# Tuning an antibody Fv against an iron-sulfur cluster biosynthesis protein

The target, an iron-sulfur cluster biosynthesis protein from Micrococcales (possibly one domain of it): MLTVTENARTAVGTLAEQAGVPAEGGLRIAQSADQPGNFELALVPAPQPEDQVVDEQGQTHVFVDSEAAIALATLELDAQPSTEGPGFVLSPQHD

The starting Fv, with its heavy and light variable domains: VH: EVQLQQSGPELVKPGASVKVSCKASGYTFTKYRMYWVKQNHGESLEWIAYIRPGNGNEFYNQKFQGKATVTLDKSSSTAFMHLNSLTSEDSAVYYCARKNFGFDFWGQGTLVTVSA VL: QAVVTQESALTTSPGETVTLTCRSSTGAVGDFNFFNWVQEKPDHLFSGLIGVMNNRFPGVPARFSGSLTGDKAVLTITGAQTEDEAIYFCALSLIGDTVFGGGTKLTVL

The target site ran from a helix bearing Leu15, Glu17, Gln18 and Ala19 into a loop spanning Gly20 to Glu24. Beside these lay largely hydrophobic strands, including Leu27, Leu41 to Val44 and Phe88, along with the loop residues Pro45 and Glu84.

All structures and binding effects here were inferred by computation, not observed experimentally. Residues are numbered sequentially along each chain, not by an antibody scheme. Each step was made on, and compared with, the baseline: the best design up to that point.

## 1. Heavy p.Arg33Gln

Heavy p.Arg33Gln, in CDR-H1, was expected to enhance affinity and became the baseline. The arginine had formed a salt bridge with target Glu17, hydrogen-bonded to its backbone and packed against it and Gly20. Glutamine kept the backbone bond and replaced the salt bridge with a neutral hydrogen bond.

Nearby, heavy Tyr50 gained packing on target Glu17, while heavy Lys99 and Phe101 gained hydrogen bonds to the backbone of target Gln18 and Ala19, respectively. Light Asp31 no longer sat close to the like charge of target Glu84. The shorter side chain may have let the Fv settle more snugly, with heavy Arg52 still there to pair with Glu17.

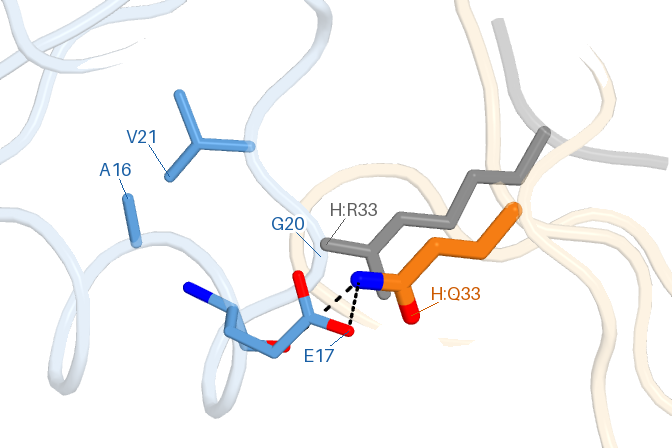
Heavy p.Arg33Gln near target Glu17 and Gly20, with the old side chain in gray, the new one in orange and target residues in blue. Dashes in these pictures mark polar contacts in a single prediction; some don't hold up in repeat predictions, and the text doesn't count them.

## 2. Light p.Phe32Ile

With light p.Phe32Ile in CDR-L1, the Fv was expected to be a weaker binder, so the baseline stood. Phenylalanine had packed against target Leu15 and Leu41, whereas isoleucine only grazed Leu15 and Leu43. Although also hydrophobic, the shorter, branched side chain probably could not fill the space as the ring had.

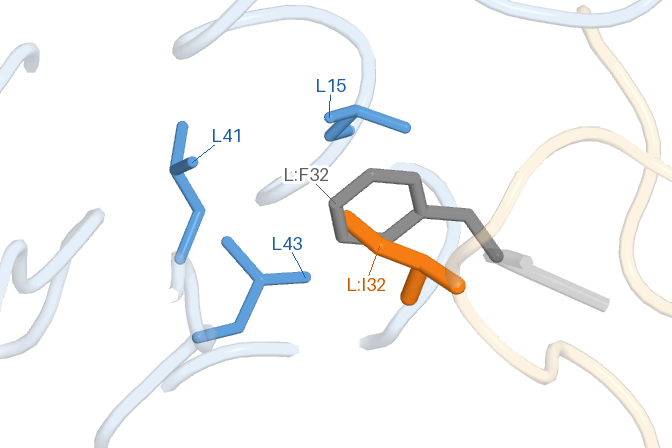
Light p.Phe32Ile with target Leu15, Leu41 and Leu43.

## 3. Heavy p.Arg52Thr/p.Phe59Asp

The CDR-H2 pair heavy p.Arg52Thr/p.Phe59Asp was expected to reduce affinity and was dropped. Arg52 had made a salt bridge with target Glu17 and a hydrogen bond to target Gln59; threonine scarcely reached Glu17. Heavy Phe59 had brushed Glu17, while aspartate found no steady contact. A backbone hydrogen bond from heavy Gly102 to target Ala19 also disappeared.

Removing a positive charge and adding a negative one near a glutamate was plausibly unfavorable, but the two mutations were not tested separately.

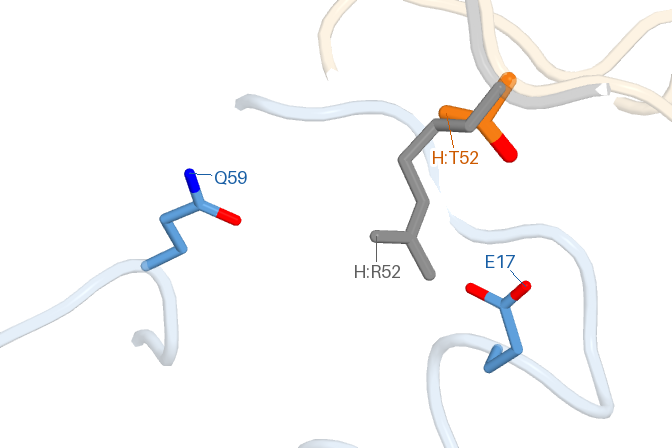
Heavy p.Arg52Thr with target Glu17 and Gln59.

## 4. Light p.Phe32Tyr

Light p.Phe32Tyr was expected to give a weaker binder and was not kept. Tyrosine still packed on target Leu15 but exchanged Leu41 for Phe88. Elsewhere, light Met53 lost its packing on target Ala42, and the bonds from heavy Arg52 to target Gln59 and heavy Gly102 to target Ala19 were lost.

The added hydroxyl may have suited this greasy patch poorly. Together with the isoleucine result, this suggested a preference for a side chain both large and nonpolar.

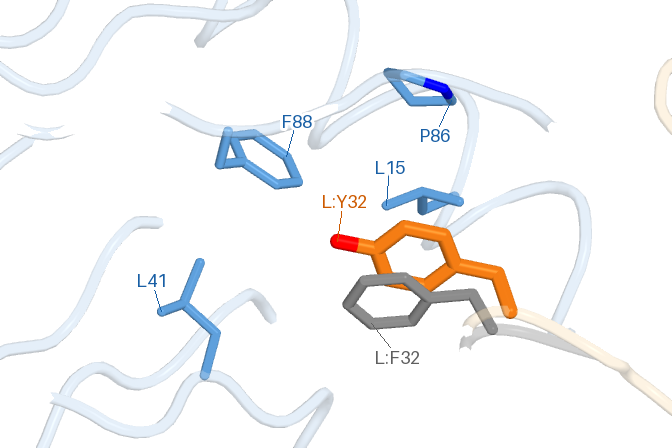
Light p.Phe32Tyr with target Leu15, Leu41 and Phe88.

## 5. Heavy p.Lys99Thr/light p.Phe34Tyr

Heavy p.Lys99Thr/light p.Phe34Tyr was expected to reduce affinity sharply, leaving the baseline in place. Lys99, in CDR-H3, had hydrogen-bonded to the backbone of target Gln18 and packed on Gly20. Phe34, in CDR-L1, had rested against target Leu15, Gln18, Ala19 and Leu43.

The variant could not be placed reliably on the target, so its contacts were unknown. Threonine may have been too short to reach the helix end, or the tyrosine hydroxyl may have been hard to bury; either or both could have been responsible.

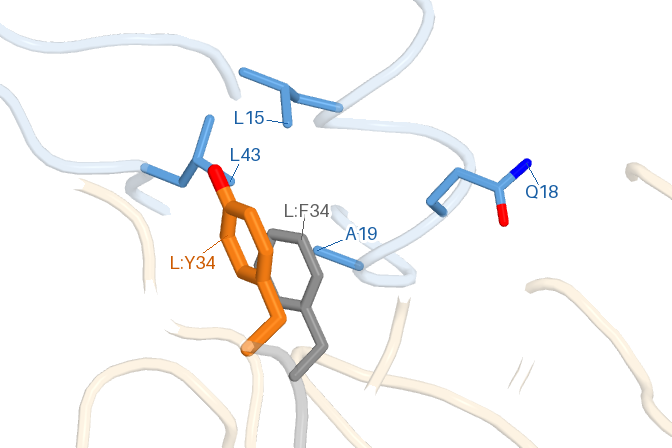
Light p.Phe34Tyr with target Leu15, Gln18, Ala19 and Leu43.

## 6. Heavy p.Lys31Ser

A stronger binder was expected from heavy p.Lys31Ser in CDR-H1, and it joined Gln33 in the baseline. Lysine had packed on target Ala23 and Glu24 and formed a salt bridge with the latter. Serine hydrogen-bonded to Glu24 instead, preserving the backbone-to-backbone bond with Ala23.

Exposed salt bridges often contribute little, because water competes for the charges and a long side chain must give up its freedom. A compact donor may have been more economical. The heavy Arg52 bond to target Gln59 and the heavy Gly102 bond to target Ala19 vanished here too, suggesting that neither was essential.

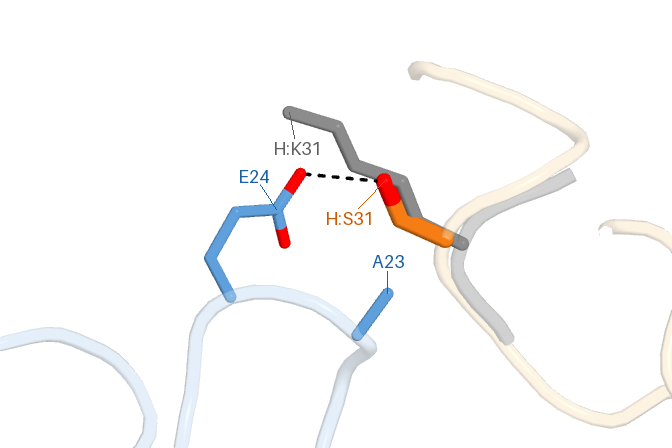
Heavy p.Lys31Ser with target Ala23 and Glu24.

## 7. Light p.Leu94Val

Light p.Leu94Val, in CDR-L3, was expected to leave affinity about the same and was not adopted. Both side chains only skimmed target Gln18. Heavy Gly102 regained its bond to target Ala19 and light Phe32 picked up target Phe88, without evident benefit.

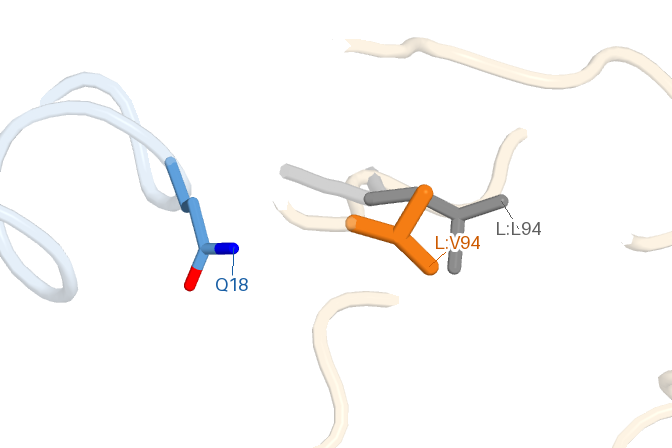
Light p.Leu94Val with target Gln18.

## 8. Heavy p.Asn100Lys

After heavy p.Asn100Lys in CDR-H3, the Fv was expected to be a much weaker binder, and the mutation was discarded. Asparagine had made only glancing contact with target Gly20 and Pro22, and the lysine variant had no dependable modelled pose. A long, charged side chain may have crowded the target loop or distorted CDR-H3.

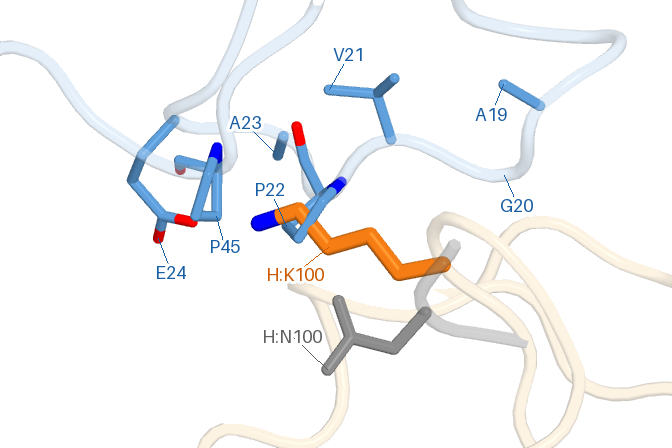
Heavy p.Asn100Lys, laid onto the baseline's pose, beside the target stretch from Ala19 to Glu24 and Pro45.

## 9. Heavy p.Asn100Gly

Heavy p.Asn100Gly was expected to reduce affinity, so asparagine stayed. Light contact with target Gly20 and Pro22 gave way to equally light contact with Ala19 and Gly20, which explained little. Since both a longer side chain and none at all fared worse, asparagine may have helped shape CDR-H3 between the contact residues Lys99 and Phe101.

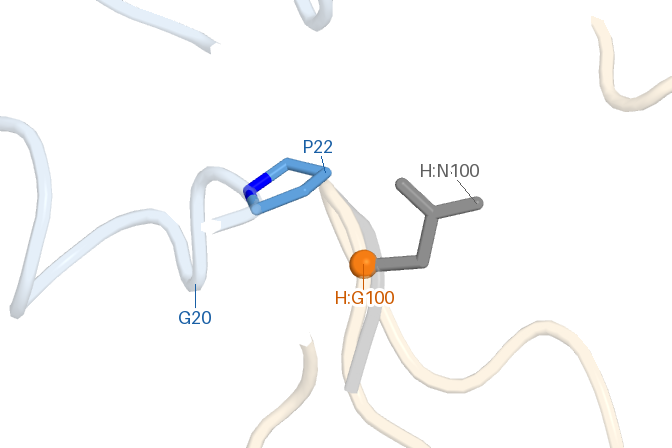
Heavy p.Asn100Gly with target Gly20 and Pro22.

## 10. Heavy p.Tyr50Ile/light p.Val29Glu

The combination heavy p.Tyr50Ile/light p.Val29Glu was expected to be a weaker binder and was set aside. Tyr50, in CDR-H2, had both hydrogen-bonded to and packed on target Glu17; isoleucine, lacking the hydroxyl and the reach, held no steady contact. In CDR-L1, Val29 had packed on target Glu84, which the new glutamate hardly met. The lost bond and the approach of like charges were both plausible costs, and this step could not separate them.

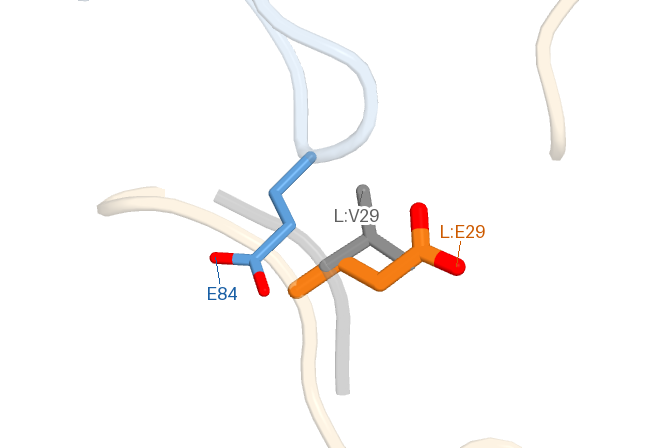
Light p.Val29Glu with target Glu84.

## 11. Heavy p.Phe101Leu/light p.Ile95Pro

Heavy p.Phe101Leu/light p.Ile95Pro was expected to enhance affinity, and both mutations entered the baseline. In CDR-H3, leucine kept phenylalanine's backbone bonds to target Ala19 and Gly20 and its packing on Val21, Leu43, Val44 and Pro45, giving up Pro22. In CDR-L3, isoleucine had packed on target Thr14, whereas proline lay against Gln18. Heavy Lys99 also gained packing on target Ala19, and light Phe32 on target Phe88.

Leucine may have fitted the hydrophobic patch more comfortably, and proline may have stiffened its loop. Neither could be credited alone.

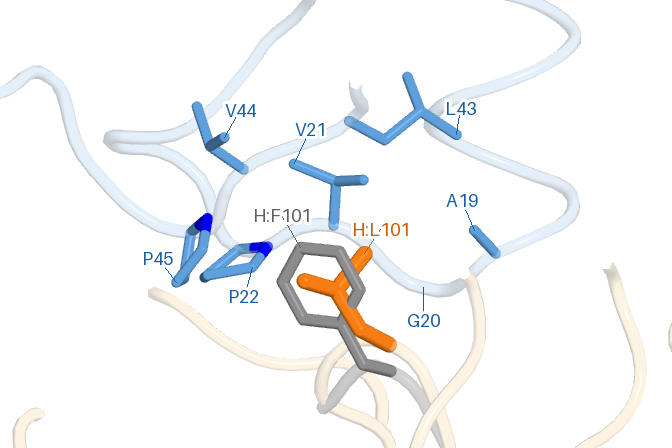
Heavy p.Phe101Leu with target Ala19 to Pro22 and Leu43 to Pro45.

## 12. Heavy p.Gly54Arg

No appreciable change in affinity was expected from heavy p.Gly54Arg in CDR-H2, and the baseline was retained. Glycine had no steady target contact, and arginine merely brushed target Gln59. The added charge apparently found no useful partner.

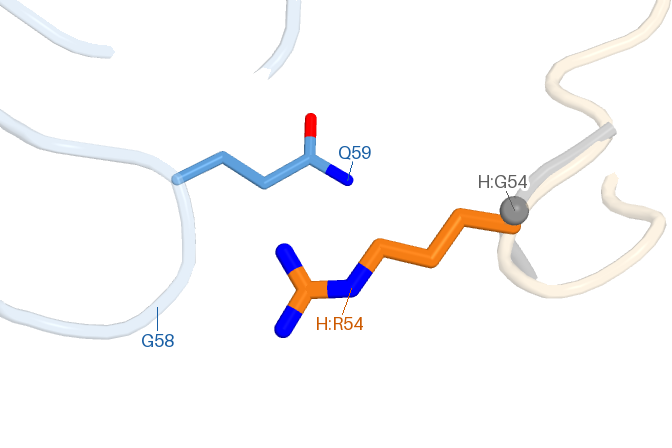
Heavy p.Gly54Arg with target Gly58 and Gln59.

## 13. Light p.Val29Gly

Light p.Val29Gly was expected to bind about as well as the baseline and was not carried forward. By now valine only grazed target Glu84, as did glycine, so the side chain probably had little to contribute.

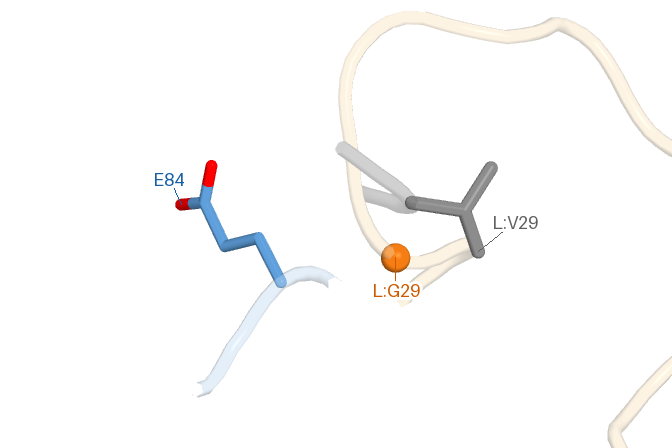
Light p.Val29Gly with target Glu84.

## 14. Heavy p.Glu58Thr

For heavy p.Glu58Thr in CDR-H2, expected affinity was essentially unchanged, and glutamate remained. Neither residue contacted the target steadily. Removing a negative charge this far from the interface seemed to matter little, even against an acidic target.

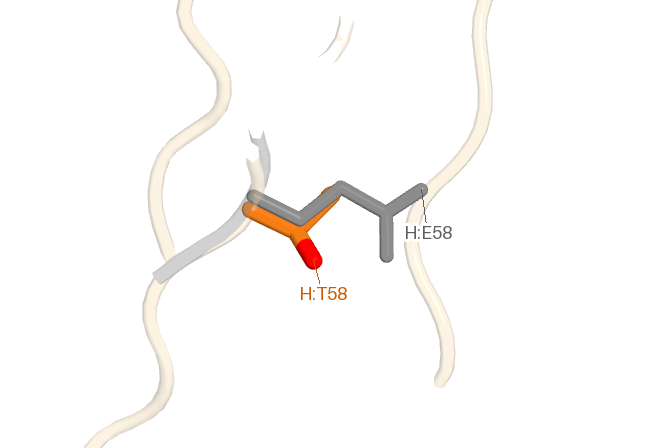
Heavy p.Glu58Thr, with no target residue close enough to be drawn.

## 15. Heavy p.Tyr32Trp

Heavy p.Tyr32Trp, in CDR-H1, was expected to reduce affinity greatly and was rejected. Both rings packed on target Pro22, but with tryptophan, heavy Leu101 lost its backbone bond to target Gly20. The larger ring may have pushed the target loop away from CDR-H3, spoiling a neighbor's contact while keeping its own.

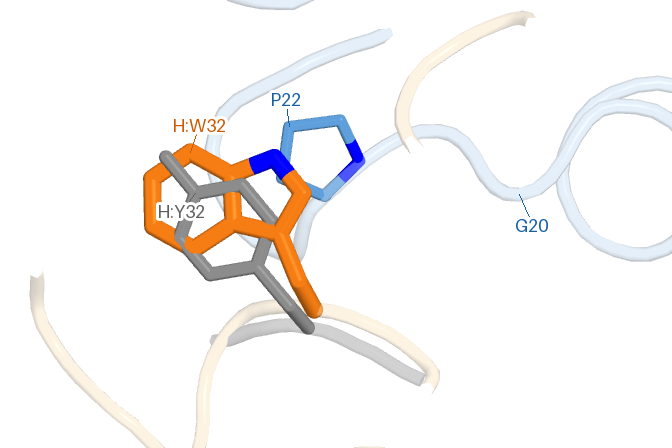
Heavy p.Tyr32Trp with target Gly20 and Pro22.

## The final design

The best design came from step 11 and carried heavy p.Lys31Ser/p.Arg33Gln/p.Phe101Leu and light p.Ile95Pro. It was expected to be a much stronger binder than the starting Fv, and its interface was modelled with confidence.

Its sequence: VH: EVQLQQSGPELVKPGASVKVSCKASGYTFTSYQMYWVKQNHGESLEWIAYIRPGNGNEFYNQKFQGKATVTLDKSSSTAFMHLNSLTSEDSAVYYCARKNLGFDFWGQGTLVTVSA VL: QAVVTQESALTTSPGETVTLTCRSSTGAVGDFNFFNWVQEKPDHLFSGLIGVMNNRFPGVPARFSGSLTGDKAVLTITGAQTEDEAIYFCALSLPGDTVFGGGTKLTVL

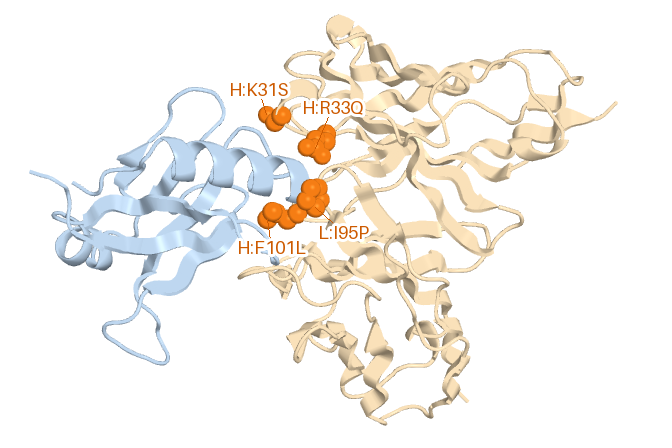
The final complex, with the target in pale blue, the Fv in pale orange and side chains that differ from the start as orange spheres.

## What this target wants

At the target's acidic residues, the predictions favored well-placed hydrogen-bond donors over extra positive charge. Heavy Gln33 and Tyr50 bonded to Glu17 alongside the Arg52 salt bridge, and the small heavy Ser31 served Glu24.

Along the helix end and loop, they favored close backbone pairing: heavy Lys99 with target Gln18, heavy Leu101 with Ala19 and Gly20, and heavy Ser31 with Ala23. Heavy Tyr32 covered target Pro22, while light Ser93 and Pro95 met Gln18. The hydrophobic face suited nonpolar side chains, with heavy Leu101 against target Val21 and Leu43 to Pro45, and light Phe32 and Phe34 around Leu15 and Leu43.

The predictions argued against enlarging heavy Tyr32, replacing heavy Asn100 with lysine or glycine, and making light Phe32 smaller or more polar. Changes to heavy Tyr50, Arg52 and Lys99 or light Phe34 also fared poorly, though only paired mutations tested them. Single mutations at the fringe, at heavy 54 and 58 and light 29 and 94, made little predicted difference.